# Fitting a minibinder to DnaJ homolog subfamily B member 9

This site on DnaJ homolog subfamily B member 9 poses a mixed chemical problem. Aromatic and aliphatic side chains lie among basic and acidic ones, so a binder must cover nonpolar surface without stranding charges away from water or a partner.

Target sequence: MGKDYYKILGIPSGANEDEIKKAYRKMALKYHPDKNKEPNAEEKFKEIAEAYDVLSDPKKRGLYDQYGEEGLKSGGGSSGGSSGSFHYTFHGDPHATFAGLG

Starting minibinder, 76 residues: DEIEEDLRELRELIKYLRSSRGNREIALIMAQTAAIVIRDIRRKFRRSGSSSSRDRRILIELKNELMELVREVLSQ

This is the structural model for those sequences.
């Protein structure tokens, strides 16, 4: 069984977009490694960001809800031969991400 | 007041972004989270006919701090 993104954000699987966003905002603060000194805080922080990346995108969320983490792999028609795993890295171009703030 | 709570959250996000400037990935995740809060506050300003000029000035100041920190992180 792969990661449970709803459990990672602490929300039910039926959560709406606003609930997902609010959970992400709170969890990102809760697990910031300078605030949270638990030994796994940084890993949890990155998992929280990954969960939001999937659940905040309706397309990724739909694939995840239907097929689990396997549904998020590109080339889903290629059976079993892929050695890749879905792992979060900061997504997108940072300049594009912040350009709209004015 | 919901906007005041969001502004407090934004201040806290910026505080922890500043403390993690030496870790690009953590800093950018915090900055992304702060950007979400800024956009939510702006949406609430548009929906509310009575948002205060004080809150709008605070948001501008915090947005400027965020952008300065983002530029610093991206220059590393």
């Amino acid at each position: 069984m792969g990661k449970d993104y709803y459990k990672i954000l602490g929300i039910p699987s039926g959560a709406n977009e606003d609930e997902i966003k609010k959970a992400y905002r709170k969890m990102a603060l809760k697990y910031h490694p300078d605030k949270n000194k638990e030994p796994n805080a940084e890993e949890k922080f990155k998992e929280i960001a990954e969960a939001y990346d999937v659940l905040s995108d309706p397309k990724k969320r739909g694939l995840y809800d239907q097929y689990g983490e396997e549904g998020l792999k590109s080339g889903g028609g290629s059976s079993g031969g892929s050695s890749g795993s879905f792992h979060y890295t900061f997504h997108g171009d940072p300049h594009a991400t912040f350009a709209g703030l004015g | 007041d919901e906007i005041e709570e969001d502004l407090r959250e934004l201040r806290e996000l910026i505080k922890y972004l500043r403390s993690s400037r030496g870790n690009r990935e953590i800093a950018l995740i915090m900055a992304q989270t702060a950007a979400i809060v800024i956009r939510d506050i702006r949406r609430k300003f548009r929906r509310s006919g009575s948002s205060s000029s004080r809150d709008r000035r605070i948001l501008i100041e915090l947005k400027n701090e965020l952008m300065e920190l983002v530029r610093e992180v991206l220059s590393q």

All structures and outcomes here come from computation rather than laboratory measurement. Each candidate is built on, and compared with, the best design so far, called the incumbent. Replacements are always in the binder, and target residues are identified as such.

## 1. Q32R and R39F

Together, Q32R and R39F are predicted to strengthen binding. On helix 2, Gln32 only grazes the target, whereas arginine forms a salt bridge with target Asp53 and a hydrogen bond to target Tyr24. Phe39 trades a backbone hydrogen bond to target Thr97 for added packing on target Gly100. Either replacement could be responsible, and both carry forward.

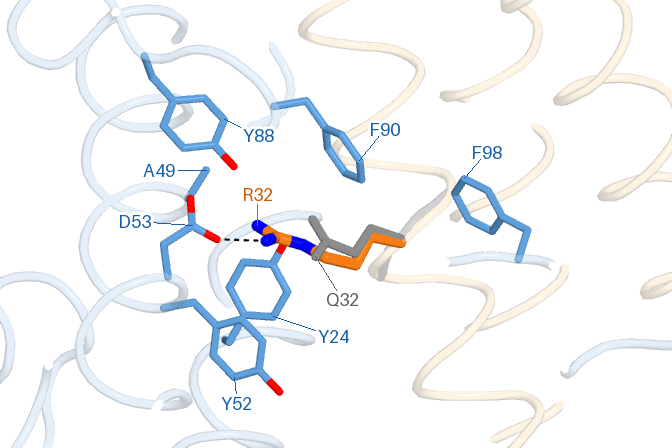
Q32R, with the old side chain gray, the new one orange, and target residues including Tyr24, Asp53 and Phe90 blue. The close-ups each come from a single predicted structure, whose polar contacts are dashed; the description keeps to bonds found in a majority of the models.

## 2. I36F

I36F leaves a weaker predicted binder. Like isoleucine, the ring on helix 2 contacts target Lys21, Tyr24 and Tyr52, but it misses target Arg25. Binder Asp40 also loses its salt bridge to target Lys21, suggesting that the bulk disturbs its neighbours in this setting. The incumbent stands.

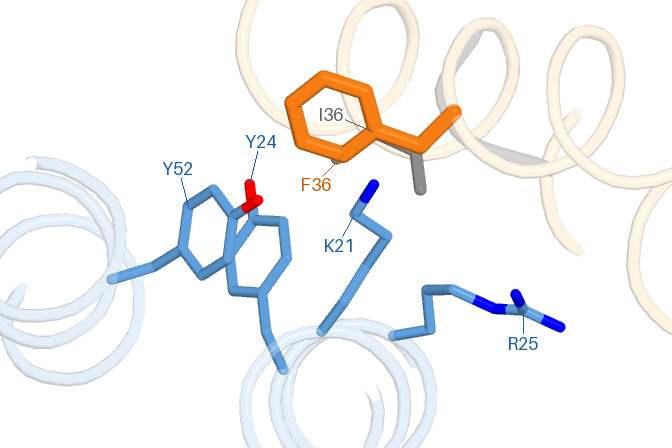
I36F beside target Lys21, Tyr24, Arg25 and Tyr52.

## 3. S20D

Following S20D, the target is expected to be bound less well than by the incumbent. Aspartate keeps serine's hydrogen bond from helix 1 to target His32, but sits near target Asp34, where like charges probably repel. Binder Tyr16 also loses its backbone hydrogen bond to that histidine. Ser20 stays.

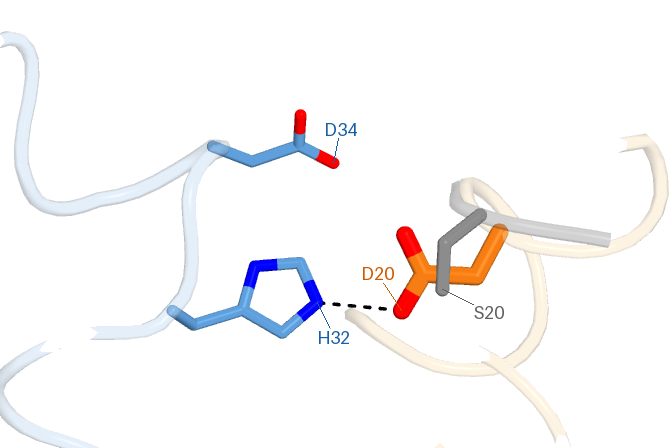
S20D beside target His32 and Asp34.

## 4. A31T and V37D

Introduce A31T and V37D on helix 2, and predicted binding declines steeply. Thr31 still rests on target Phe98, and Asp37 adds a salt bridge to target Arg25, but binder Ile36 loses contact with target Tyr24 and Arg25. The new charge pair apparently cannot repay the disrupted packing. Neither replacement is kept.

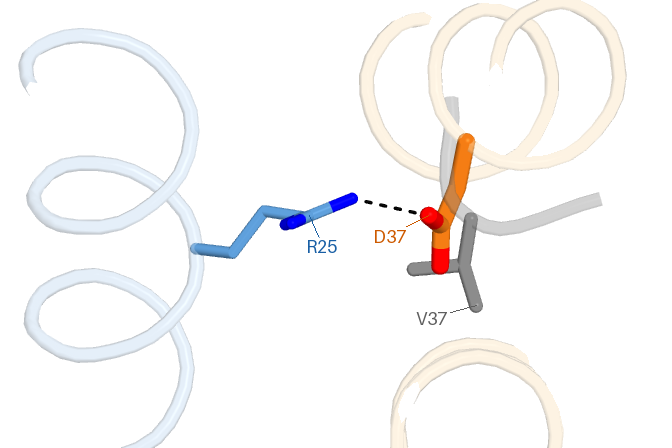
V37D beside target Arg25.

## 5. T33Y

The T33Y variant shows greatly reduced binding in the model. Threonine on helix 2 hydrogen-bonds to target Tyr24 and touches target Arg25. Tyrosine does neither, lying instead against target Tyr24 and Ala28, and binder Glu12 loses its salt bridge to target Lys35. The ring is probably too large for this position and is rejected.

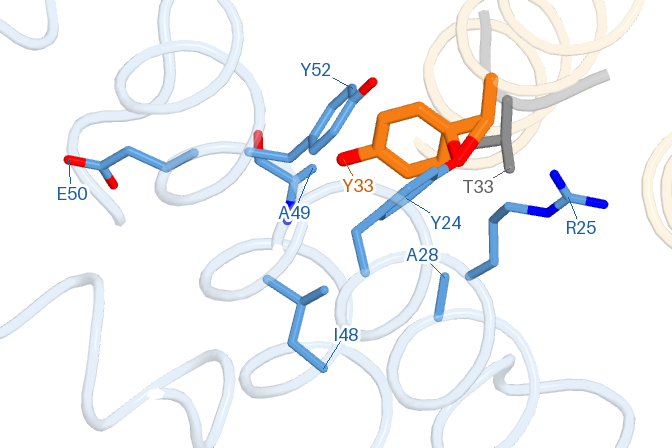
T33Y among target residues including Tyr24, Arg25 and Ala28.

## 6. R24L

If you make R24L, predicted binding stays about level. Neither side chain at this helix 2 position makes lasting contact with the target. Binder Arg32 loses its hydrogen bond to target Tyr24, apparently at little cost. The incumbent is retained.

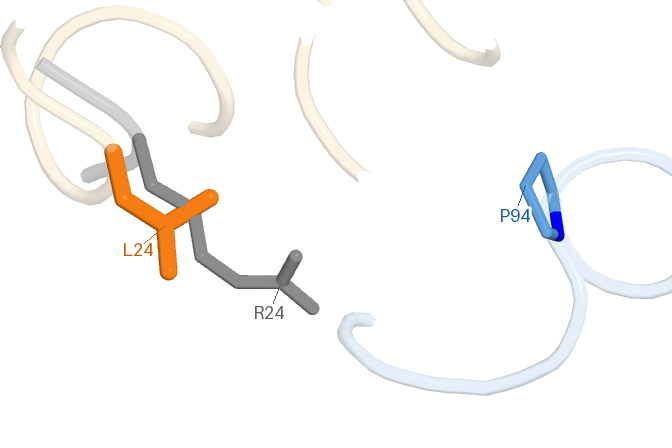
R24L with target Pro94.

## 7. I29M and I38M

I29M with I38M is predicted to weaken binding. Both helix 2 methionines keep the old partners, target Phe45 and Ala49 for position 29 and target Leu101 for position 38, and Met29 adds target Tyr88. However, binder Ala35 and Arg42 stop packing against target Leu101. Flexible chains may seat less well than branched ones, and both isoleucines stay.

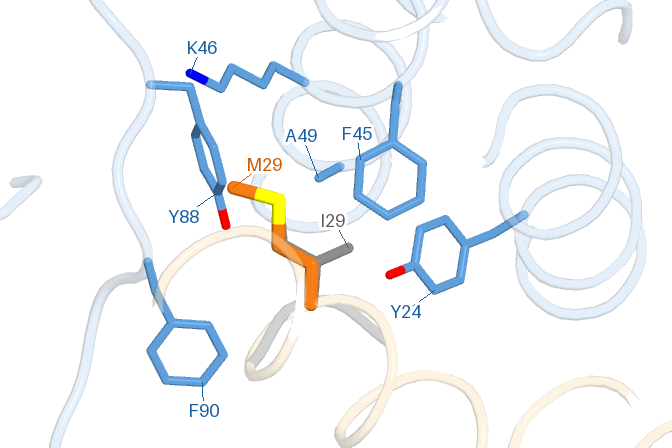
I29M among target residues including Phe45, Ala49 and Tyr88.

## 8. M67S

M67S leaves a binder predicted to be about equally good. Methionine on helix 3 covers target Phe98 and Leu101, while serine only brushes the latter. The contacts do not explain why losing this packing costs so little. Met67 remains.

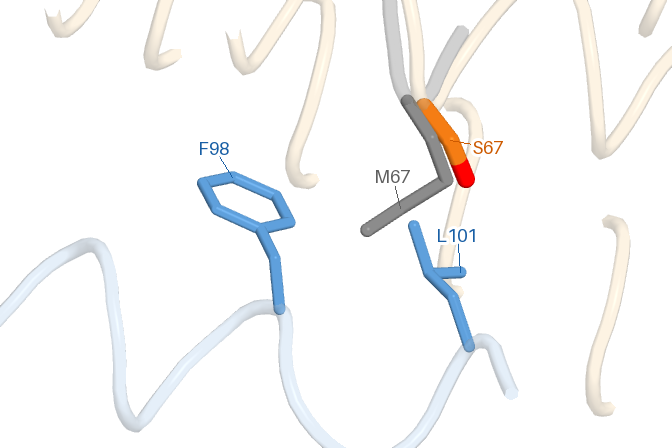
M67S beside target Phe98 and Leu101.

## 9. T33A

Following T33A, the target is expected to be bound better than by the incumbent. Alanine gives up threonine's hydrogen bond but still nestles against target Tyr24 and Arg25. Binder Ile29 now packs against that tyrosine and hydrogen-bonds to it through its backbone, although binder Asp40 loses target Lys21. Taken with T33Y, this suggests that a small residue lets helix 2 settle closer. Ala33 carries forward.

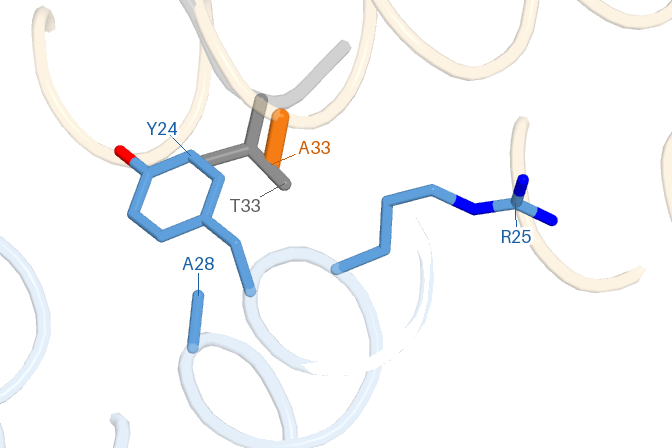
T33A beside target Tyr24, Arg25 and Ala28.

## 10. E25Y and I26L

Introduce E25Y and I26L, and the result is a decline in predicted binding. Early in helix 2, Tyr25 exchanges a hydrogen bond to target Thr89 for packing on target Tyr88 and Phe90. Leu26 keeps target Phe45 but shifts from target His32 to Pro33. Either exchange could be costly, and neither is adopted.

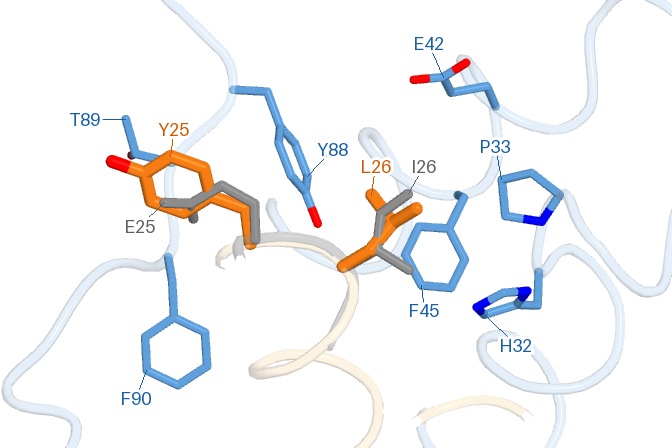
E25Y and I26L with target residues including His32, Phe45, Thr89 and Phe90.

## 11. I36L and F39R

The variant carrying I36L and F39R shows essentially unchanged computed binding. Leu36 keeps isoleucine's partners and adds target Arg25. Arg39 recovers the backbone hydrogen bond to target Thr97 while giving up target Gly100. Both helix 2 positions may tolerate these alternatives, or their effects may cancel. The incumbent stands.

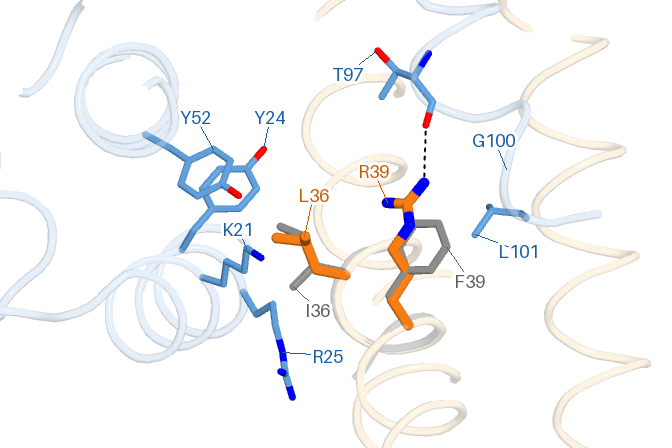
I36L and F39R with target residues including Tyr24, Arg25, Thr97 and Leu101.

## 12. Y16I and I38A

If you make Y16I and I38A, predicted binding falls sharply. On helix 1, Tyr16 spans target Leu29, His32, Asp34 and Lys35; isoleucine reaches only the histidine and lysine and loses the backbone hydrogen bond. On helix 2, Ala38 scarcely reaches target Leu101. Thinner packing at either site could explain the fall, and both replacements are discarded.

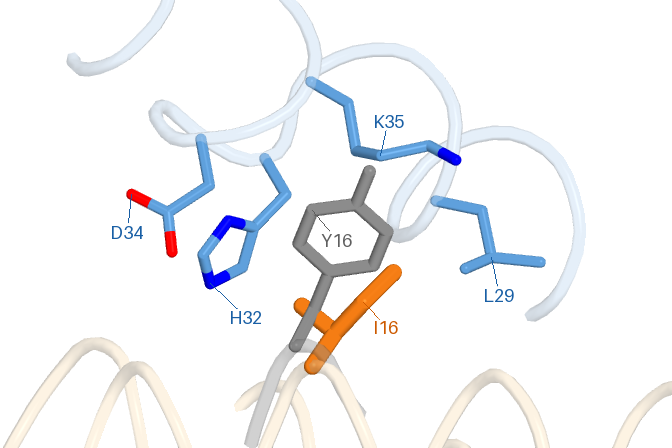
Y16I beside target Leu29, His32, Asp34 and Lys35.

## 13. Y16W and K63R

Y16W with K63R is predicted to leave binding much the same. Tryptophan preserves tyrosine's contacts except target Leu29, suggesting that another aromatic ring can serve. On helix 3, Arg63 touches target Leu101 as lysine does and adds a hydrogen bond to its backbone. The incumbent is retained.

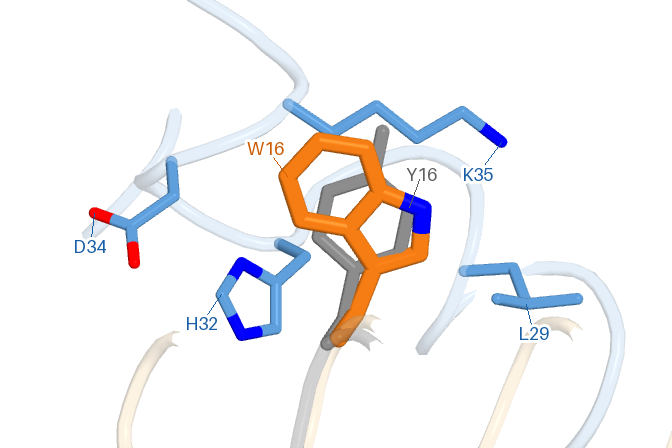
Y16W beside target Leu29, His32, Asp34 and Lys35.

## 14. A35I and V37Q

A35I and V37Q leave the binder weaker in the model. On helix 2, Ile35 retains alanine's partners, target Phe98 and Leu101. Gln37 gains a hydrogen bond to target Arg25, but binder Asp6 and Glu9 lose their salt bridges to it. Glutamine may displace better partners, though its effect is not isolated. Neither replacement carries forward.

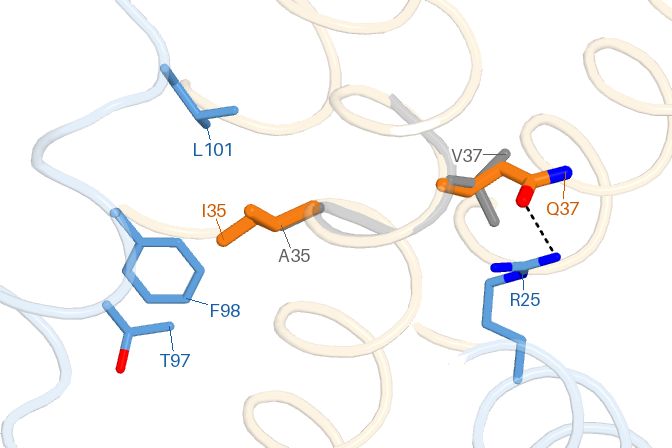
A35I and V37Q with target Arg25, Thr97, Phe98 and Leu101.

## 15. E9Y

Following E9Y, the target is expected to be bound far less well. Glutamate on helix 1 forms salt bridges with target Arg25 and Lys26. Tyrosine packs against target Arg25 and Leu29 and hydrogen-bonds to the arginine's backbone, but this probably cannot replace the missing charge. Glu9 stays.

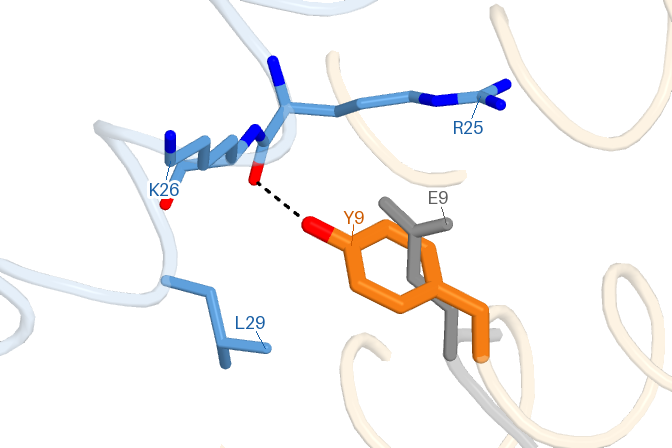
E9Y beside target Arg25, Lys26 and Leu29.

## 16. E9D and A31G

Introduce E9D and A31G, and you get a large drop in predicted binding. The shorter acid keeps the salt bridge to target Arg25, but loses both packing there and the bridge to target Lys26. Gly31 nearly loses contact with target Phe98 and may also destabilize helix 2. The costs cannot be separated, and the pair is rejected.

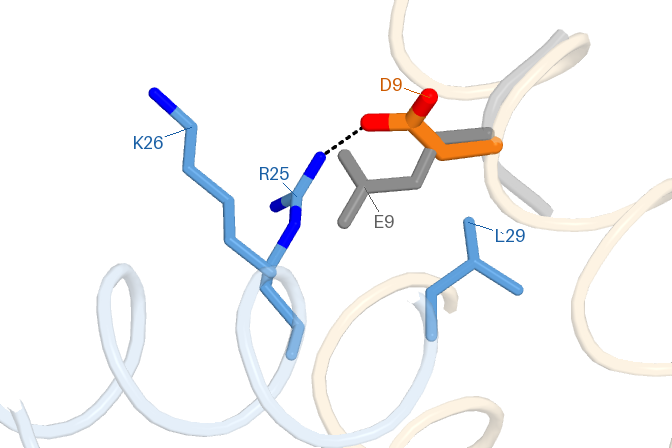
E9D beside target Arg25, Lys26 and Leu29.

## 17. I26Y and I36F

The variant carrying I26Y and I36F shows improved binding in the model. Tyr26 leaves target His32, keeps target Phe45, and adds target Pro33, Glu42 and Lys46, with a hydrogen bond to the glutamate. Phe36 retains target Lys21, Tyr24 and Tyr52.

Since I36F alone is unfavourable in candidate 2, Tyr26 is a plausible source of the gain. However, the binder now has Ala33, which may change how Phe36 fits. Both replacements carry forward.

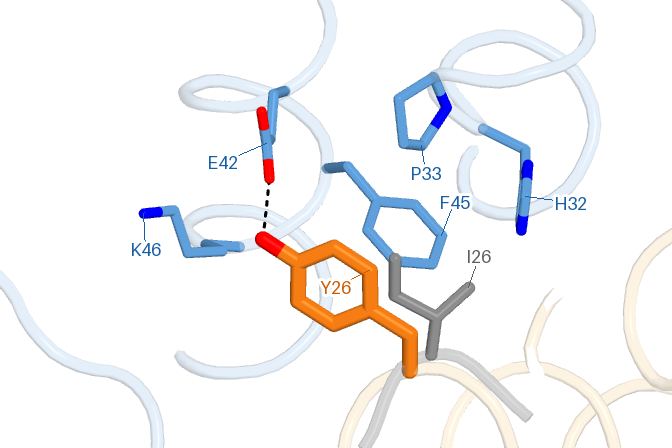
I26Y beside target His32, Pro33, Glu42, Phe45 and Lys46.

## 18. S20Q and A35Y

If you make S20Q and A35Y, predicted binding goes down steeply. Gln20 moves serine's hydrogen bond from target His32 to Asp34. Tyr35 adds target Gly100 to alanine's contacts, while binder Phe39 loses target Gly100 and Leu101. The two rings, a helical turn apart, may compete for one surface, although Gln20 could also contribute. The incumbent stands.

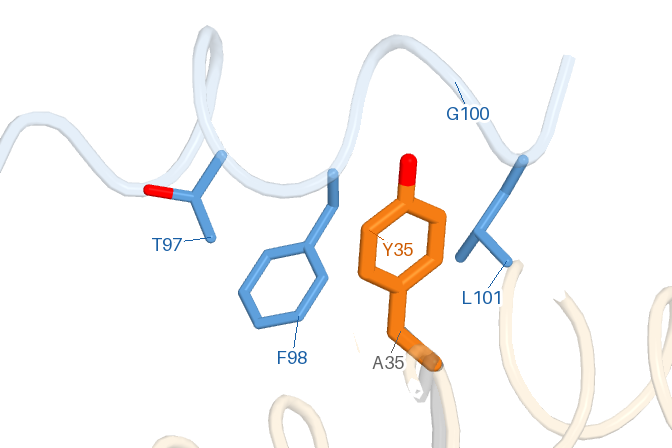
A35Y beside target Thr97, Phe98, Gly100 and Leu101.

## What the target wants

Candidate 17 is the best design overall. It carries I26Y, Q32R, T33A, I36F and R39F and is predicted to bind far better than the start, with a confidently modelled interface.

Final sequence: DEIEEDLRELRELIKYLRSSRGNREYALIMARAAAFVIFDIRRKFRRSGSSSSRDRRILIELKNELMELVREVLSQ

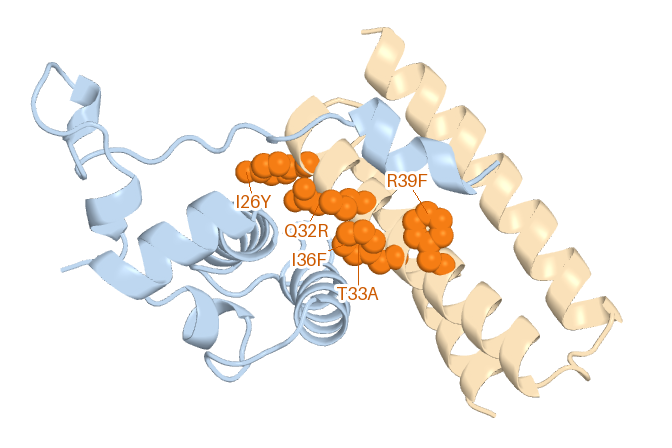
The final complex, with the target pale blue, the binder pale orange, and side chains that differ from the start as orange spheres.

On binder helix 1, the predictions favour glutamate at 9 to reach target Arg25 and Lys26, an aromatic ring at 16, and serine at 20. On helix 2 they favour alanine at 33 against target Tyr24. With the weaker evidence of paired replacements, they also favour alanine at 31 and 35, branched nonpolar residues at 29, 37 and 38, tyrosine at 26, and arginine at 32 facing target Asp53. Positions 36 and 39 accept phenylalanine in the right company, while 63 and 67 on helix 3 appear tolerant.

The predictions disfavour bulk at 33 and probably 35, an acid beside target Asp34, and new polar contacts gained at the expense of existing packing or salt bridges around target Arg25.